Substitutions in a minibinder against a ubiquinol-cytochrome c chaperone domain protein

The target is a ubiquinol-cytochrome c chaperone domain-containing protein from Pseudomonadota, possibly a single domain of it. The binder has 79 residues in three helices. All structures and changes in binding described here are computed predictions, not measurements.

Target sequence: MAAGSRVVFRRKSAEDKFADAFYLRTAEQARLPELFDTCGIPDTLDGRFDALALHAALAIDRLRREPDGGRLAQAFFDAMFRHLDVTLRELGAQDLGVGRRIKIMAEGLHGRSLAYREALAGGPTPLAEVLRRNAYGGRPPVAAAVSRLEAYVGQYAKRLADTPRNDLMK

Starting binder: NDDDDEKKKNEKVLKEVKEDYKKLKKKVKKDDKDLQETLDIIKELIKQFEKAIKNGDKKESKELDIQIHRLLARVLLFT

A model of the two together, with the target as the first chain:
């Protein structure tokens, strides 16, 4: 850290540039209309966050498989929260609730990331159940919508796994 | 009266971030140099946050609140 805590000057590393590009690509994917129409995620602020958190969890899981995966995943997380922090500031959050909002979002992402990772690795809770709990803004959808989201997640996770690291931000 | 409300909210946040720091510090391995460095930065920022609150520096308090929570989130994700 250079002078003073209020202003942090730092250079973007190649990892930071990669992570920013991959986050933007991931956020674009999380806005695909099929998630909200065919897969049944509510097109509300909460549903949009749930879609983003799902995709971020999958992206982080993909990055953790790389030899430098811990650092890459940290850079991706930082990029995500830099973009969310800008949005929170732009919403006029001059009260002291912005930090608490960051904490709540981080805790929600952390919990979702653990649940999705465990389910994808064959853990005891089926992926469909994890999706029903975490991807629909707190309201369970019909089973057919959950099945379509589960198929989407399987396809997307496979695409991430099959994509070389340097092509993830295409 | 608005100043009193804001100071009260800041002091509550300060207490919460101190608690979160302590919990995360216990979970981070001593030999994890990157996360230990992040924890050291958080500790210093918390000291600055406490001073900003006491001095009534609203702008710095808001910035430190955000910075501390971003770093706590980073440590949480990687513990």
């Amino acid at each position: 850290m250079a002078a003073g805590s209020r202003v942090v000057f730092r250079r973007k590393s190649a990892e930071d540039k990669f992570a920013d590009a991959f986050y933007l690509r991931t956020a674009e994917q999380a806005r695909l209309p099929e998630l909200f129409d065919t897969c049944g995620i509510p097109d509300t602020l909460d549903g949009r966050f749930d879609a983003l958190a799902l995709h971020a969890a999958l992206a982080i899981d993909r990055l953790r498989r790389e030899p430098d995966g811990g650092r890459l995943a940290q850079a991706f997380f930082d990029a995500m929260f830099r973009h969310l922090d800008v949005t929170l500031r732009e919403l006029g959050a001059q009260d002291l609730g912005v930090g608490r909002r960051i904490k709540i979002m981080a805790e929600g992402l952390h919990g979702r990331s653990l649940a999705y990772r465990e389910a994808l690795a064959g853990g005891p809770t089926p992926l469909a159940e994890v999706l029903r709990r975490n991807a629909y803004g707190g309201r369970p959808p019909v089973a057919a919508a959950v099945s379509r989201l589960e198929a989407y997640v399987g396809q997307y996770a496979k695409r991430l796994a099959d994509t070389p690291r340097n092509d993830l931000m295409k | 009266n608005d100043d009193d409300d804001e100071k009260k909210k800041n002091e509550k946040v300060l207490k919460e971030v101190k608690e979160d720091y302590k919990k995360l510090k216990k979970k981070v391995k001593k030999d994890d140099k990157d996360l230990q460095e992040t924890l050291d930065i958080i500790k210093e920022l918390i000291k600055q946050f406490e001073k900003a609150i006491k001095n009534g520096d609203k702008k710095e308090s808001k910035e430190l609140d955000i910075q501390i929570h971003r770093l706590l989130a980073r440590v949480l994700l990687f513990t």

The site is mostly helical. The target offers nonpolar surface at Phe77, Val98, Ile102 and Ala106, alongside charged residues such as Asp78, Arg89, Lys103 and Glu107. The starting binder meets it mainly through helix 3. Each mutant is made from, and compared with, the best design so far, called the reference.

Does the D65L mutant outperform the reference at binding?

Result: No, it is predicted to underperform and is set aside. Binder Asp65, on helix 3, only grazes target Leu96 and Gly99, yet with leucine there the binder cannot be placed reliably. A polar side chain may suit this position, but such light contacts do not explain the loss.

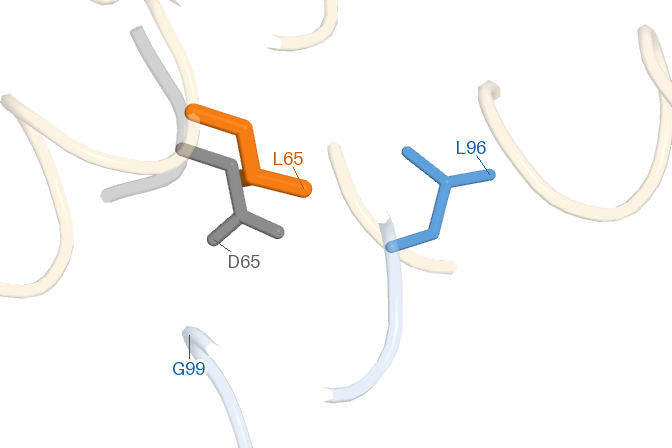
D65L beside target Leu96 and Gly99, with the old side chain gray, the new one orange and target residues blue. These views use one predicted model apiece and draw its polar contacts as dashes; the text counts only contacts that most of the models share.

Briefly: E63G and binding?

Result: Essentially no predicted effect, so the reference stays. Glycine removes the salt bridge from binder Glu63, on helix 3, to target Arg89, while binder Asp65 gains a hydrogen bond to the backbone of target Gly99. Perhaps the bridge is worth little, or the new bond offsets it.

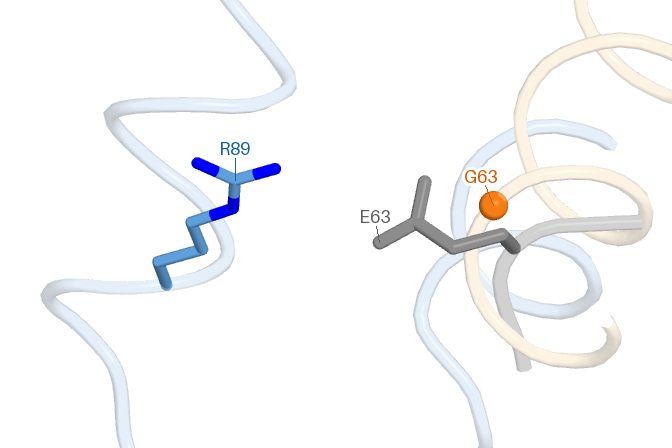
E63G with target Arg89.

Where does the mutant with Q48E and F78L stand relative to the reference?

Result: Far ahead in predicted binding, and both substitutions are kept. On helix 3, binder Phe78 lies against target Arg64, Ala73 and Gln74; leucine keeps the last two and reaches target Phe77. Binder position 48, on helix 2, merely brushes the target's N-terminal stretch before and after.

Elsewhere, binder Leu35 and Thr38 engage target Gln74, and binder Arg70 pairs with target Asp78, while binder Ala73 and Arg74 leave target Phe77. The smaller leucine may let the helices settle better, though neither substitution is tested alone.

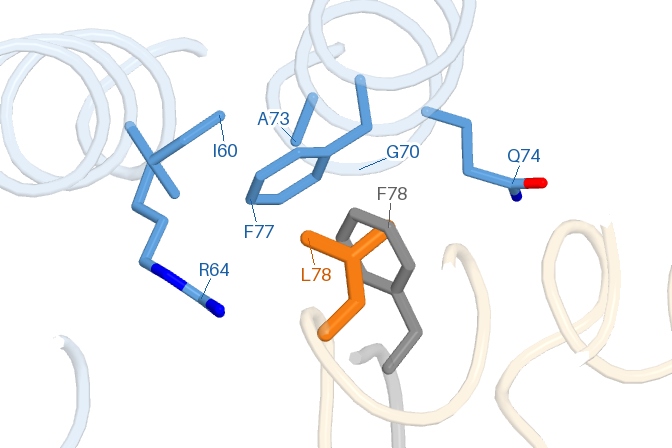
F78L among target Arg64, Ala73, Gln74 and Phe77.

Is the L77V mutant worse at binding the target than the reference?

Result: No, it is predicted to be better and becomes the reference. Binder Leu77, on helix 3, contacts target Phe77, Phe81, Leu109 and His110; valine trades Phe81 for Ala106. Binder Ala73 regains target Phe77 as binder Leu78 loses it, and binder Arg70 switches from target Asp78 to Asp85. A shorter hydrophobic side chain seems to fit this largely nonpolar patch more comfortably.

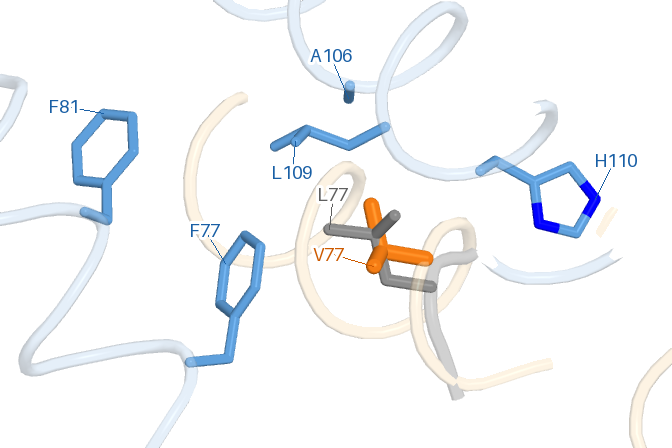
L77V among target Phe77, Phe81, Ala106, Leu109 and His110.

Does the H69F mutant outperform the reference at binding?

Result: No, it is predicted to underperform by a wide margin and is dropped. Binder His69, on helix 3, rests on target Gly99 and Ile102, whereas phenylalanine rests on Gly99 and Lys103. Binder Glu16 gains a salt bridge to that lysine, but binder Asp34 loses its hydrogen bond to the backbone of target Arg71. Histidine's smaller, polar ring may be better suited to lying near the backbone that a glycine leaves exposed.

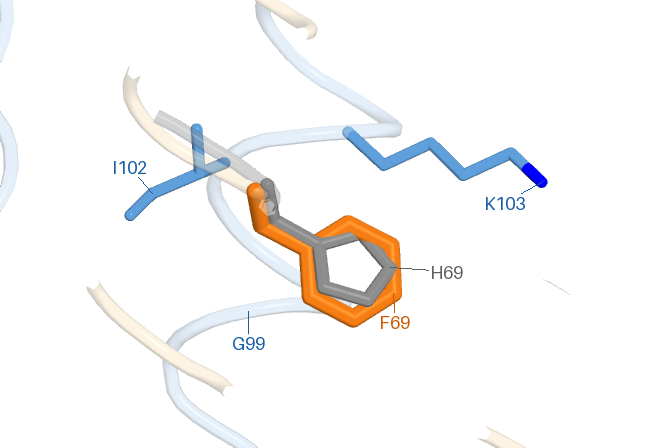
H69F with target Gly99, Ile102 and Lys103.

Briefly: N10I, T38M, E63Y and L76Y together, and binding?

Result: They greatly impair predicted binding, and none is kept. The model finds no dependable arrangement for the complex. In the reference, binder Leu76 on helix 3 nestles against target Ala106, Glu107 and His110, and binder Thr38 on helix 2 hydrogen-bonds to target Gln74. Binder Asn10 and Glu63 have no lasting contact. Tyrosine may crowd the leucine's site, and methionine lacks threonine's hydroxyl, but the blame cannot be apportioned.

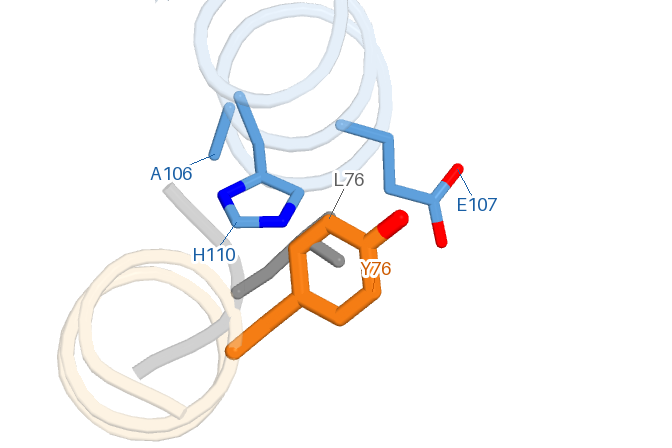
L76Y with target Ala106, Glu107 and His110.

Where does the A73G mutant stand relative to the reference?

Result: Behind it in predicted binding, so the reference holds. The methyl group of binder Ala73, on helix 3, sits against target Phe77. Glycine only skims that ring and target Ala106, and binder Leu76 also loses its packing against Ala106. Lost nonpolar contact and a more flexible helix are both plausible costs.

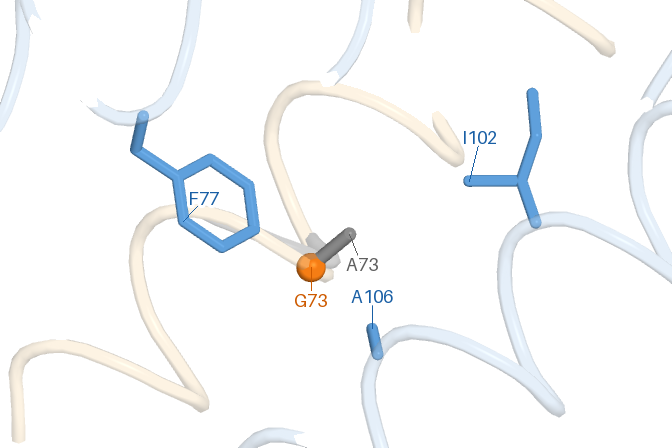
A73G with target Phe77, Ile102 and Ala106.

Is the mutant with D20L, L35V, E37K and I41V worse at binding than the reference?

Result: Yes, it is predicted to be far worse and is discarded. Binder Asp20, on helix 1, forms a salt bridge with target Lys103; the mutant docks differently, with its Leu20 against target Val98. On helix 2, shortening binder Leu35 gives up contact with target Gln74, while positions 37 and 41 make no steady contact either way. Losing the bridge and the packing together may unseat the binder.

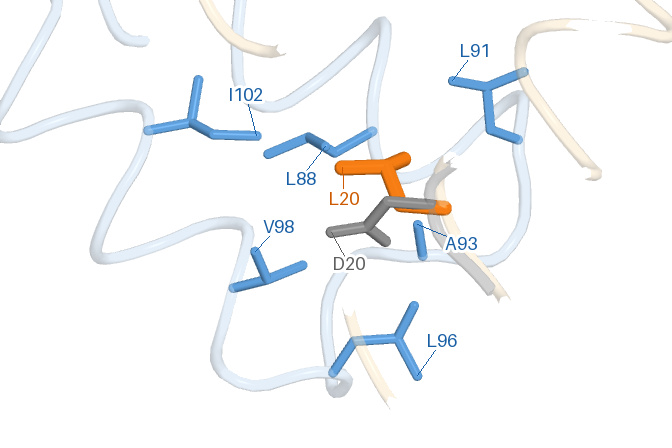
D20L, with the old binder laid onto the new pose, near target Leu96, Val98 and Ile102.

Does the L24R mutant outperform the reference at binding?

Result: No, they are predicted to perform alike, and the reference is unchanged. Binder Leu24, on helix 1, has no stable target contact, and arginine just reaches target Lys103 and Glu107, whose opposite charges may cancel any benefit. Binder Asp34, Leu35 and Arg74 lose contacts with target Gln74 at no evident net cost.

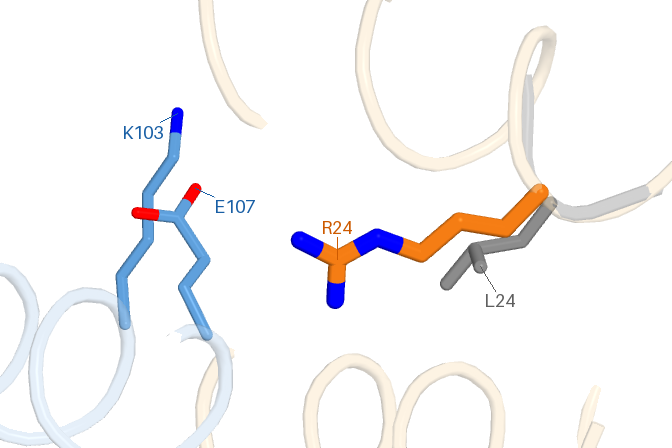
L24R with target Lys103 and Glu107.

Briefly: Q67E and binding?

Result: It improves predicted binding and is carried forward. Binder Gln67, on helix 3, lightly touches target Val7, and glutamate has no consistent partner. Binder Arg70 returns from target Asp85 to Asp78, and binder Leu45 leaves target Val7. Negative charge may suit the target's arginine-rich N-terminal stretch, but the direct contacts do not account for the gain.

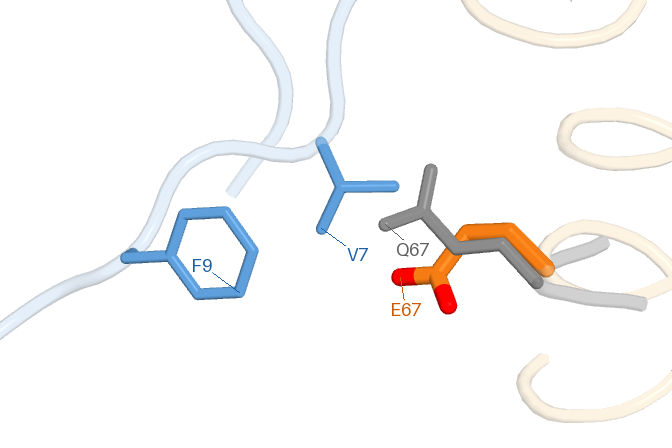
Q67E with target Val7 and Phe9.

Where does the mutant with E48R, D57E, S61T and V77M stand relative to the reference?

Result: Behind it in modelled binding, and nothing is kept. Binder Met77 retains target Phe77 and Leu109, exchanges Ala106 for His110, and hydrogen-bonds through its backbone to target Arg64. The binder shifts, its Leu78 leaving target Ile60 and its Asp34 losing contacts with target Gly70 and Arg71. Binder Arg48 grazes target Val7, and positions 57 and 61 remain without partners. The longer methionine may cause the shift, consistent with valine's advantage over leucine, though the charge reversal at 48 could also matter.

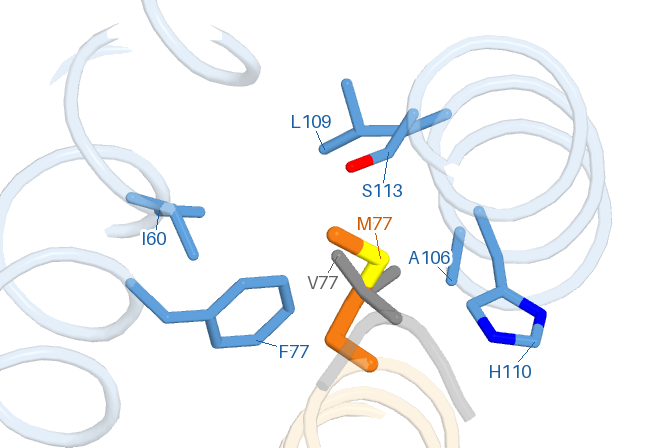
V77M among target Ile60, Phe77, Ala106, Leu109 and His110.

Is the mutant with D4E and H69F worse at binding than the reference?

Result: Yes, it is computed to be far worse and is dropped. Binder position 4, on helix 1, has no lasting contact with either side chain. Binder Phe69 again exchanges target Ile102 for Lys103, with the same knock-on changes at binder Glu16 and Asp34. Since H69F alone does similar damage, it is the likely cause.

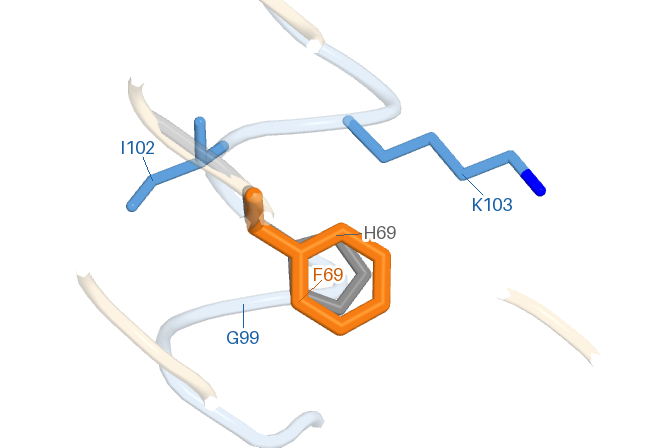
H69F beside target Gly99, Ile102 and Lys103.

Does the mutant with I41V and E67I outperform the reference at binding?

Result: No, it is predicted to underperform, and the reference stays. Binder Val41, on helix 2, makes a faint new contact with target Val7, and binder Val77 gains target His110. Neither glutamate nor isoleucine at binder position 67 holds a contact, so the contacts leave the loss unexplained. Removing the charge that helped in Q67E is a reasonable suspect.

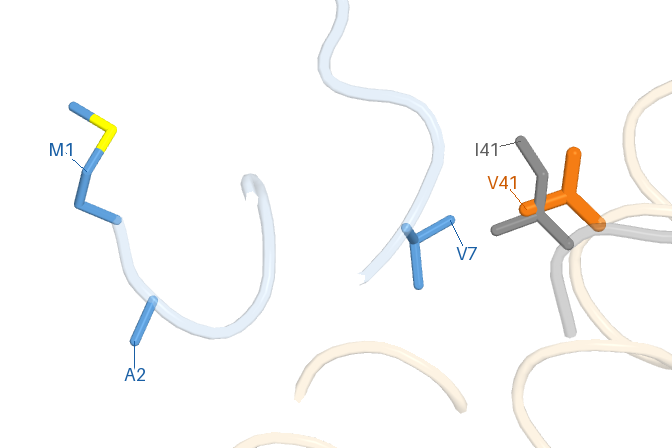
I41V with target Met1, Ala2 and Val7.

Briefly: E16R, D20N, R70Q and L76S together, and binding?

Result: They severely impair predicted binding and are discarded. No trustworthy placement of the binder emerges. Neutral amides replace the charges that link binder Asp20 to target Lys103 and binder Arg70 to target Asp78. Serine removes most of binder Leu76's packing surface, and binder Arg16 puts a positive charge where glutamate brushed target Arg100. Any of these could contribute.

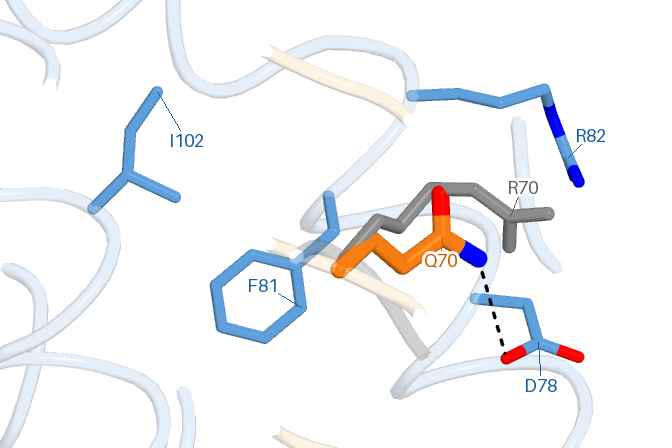
R70Q with target Asp78, Phe81, Arg82 and Ile102.

Where does the mutant with L24R, D65E, R70I and A73G stand relative to the reference?

Result: Ahead of it in predicted binding, and all four are kept. On helix 3, binder Ile70 gives up arginine's bridge to target Asp78 but stays against target Phe81, a natural partner for a nonpolar side chain. The longer binder Glu65 settles on target Gly99, while binder Gly73 again only skims target Phe77. Binder Arg24 now forms a salt bridge with target Glu107, although it lies near the like charge of Lys103.

The binder shifts, its Glu63 pairing with target Arg89 and its His69 adding target Lys103. Its Asp34 loses contacts with target Gly70 and Arg71, and its Asp20 nears the like charge of target Glu107. Alone, L24R is neutral and A73G harmful, so the gain may come from D65E, R70I or the combination in its shifted position.

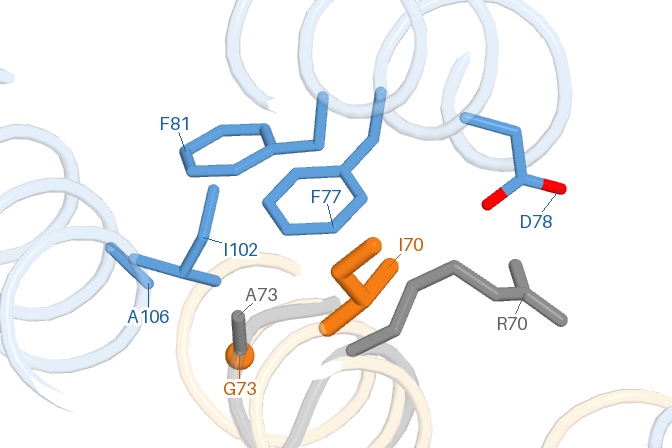
R70I and A73G among target Phe77, Asp78, Phe81, Ile102 and Ala106.

This last mutant is the best design overall and is predicted to bind far better than the start, with a confidently modelled interface. It carries L24R, Q48E, D65E, Q67E, R70I, A73G, L77V and F78L.

Final binder: NDDDDEKKKNEKVLKEVKEDYKKRKKKVKKDDKDLQETLDIIKELIKEFEKAIKNGDKKESKELEIEIHILLGRVLVLT

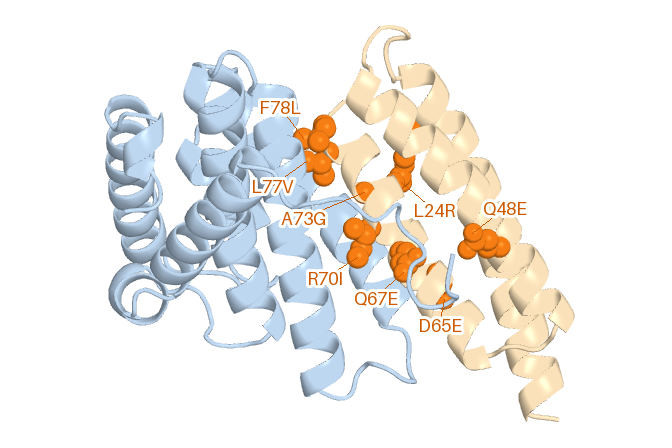
The whole final complex, with the target pale blue, the binder pale orange and side chains that differ from the start as orange spheres.

The predictions favor a binder whose helix 3 ends in aliphatic side chains of modest size: Leu76 against target Glu107 and His110, Val77 against target Phe77, Leu109 and His110, and Leu78 against target Ala73 and Gln74. Earlier in that helix, they favor histidine at 69 over target Gly99 and Ile102, with binder Ile66 and Ile70 covering target Val98 and Phe81. Of these, only Val77 and His69 are supported by single substitutions.

Around this core, the predictions favor glutamate at binder position 67 and an acidic residue at 65, and the best design retains the bridge from binder Asp20 to target Lys103. They argue against phenylalanine at binder position 69, leucine at 65, and glycine at 73 as a lone change. With less certainty, because other substitutions come along, they also disfavor methionine at 77, tyrosine or serine at 76, and removing the charge at 20.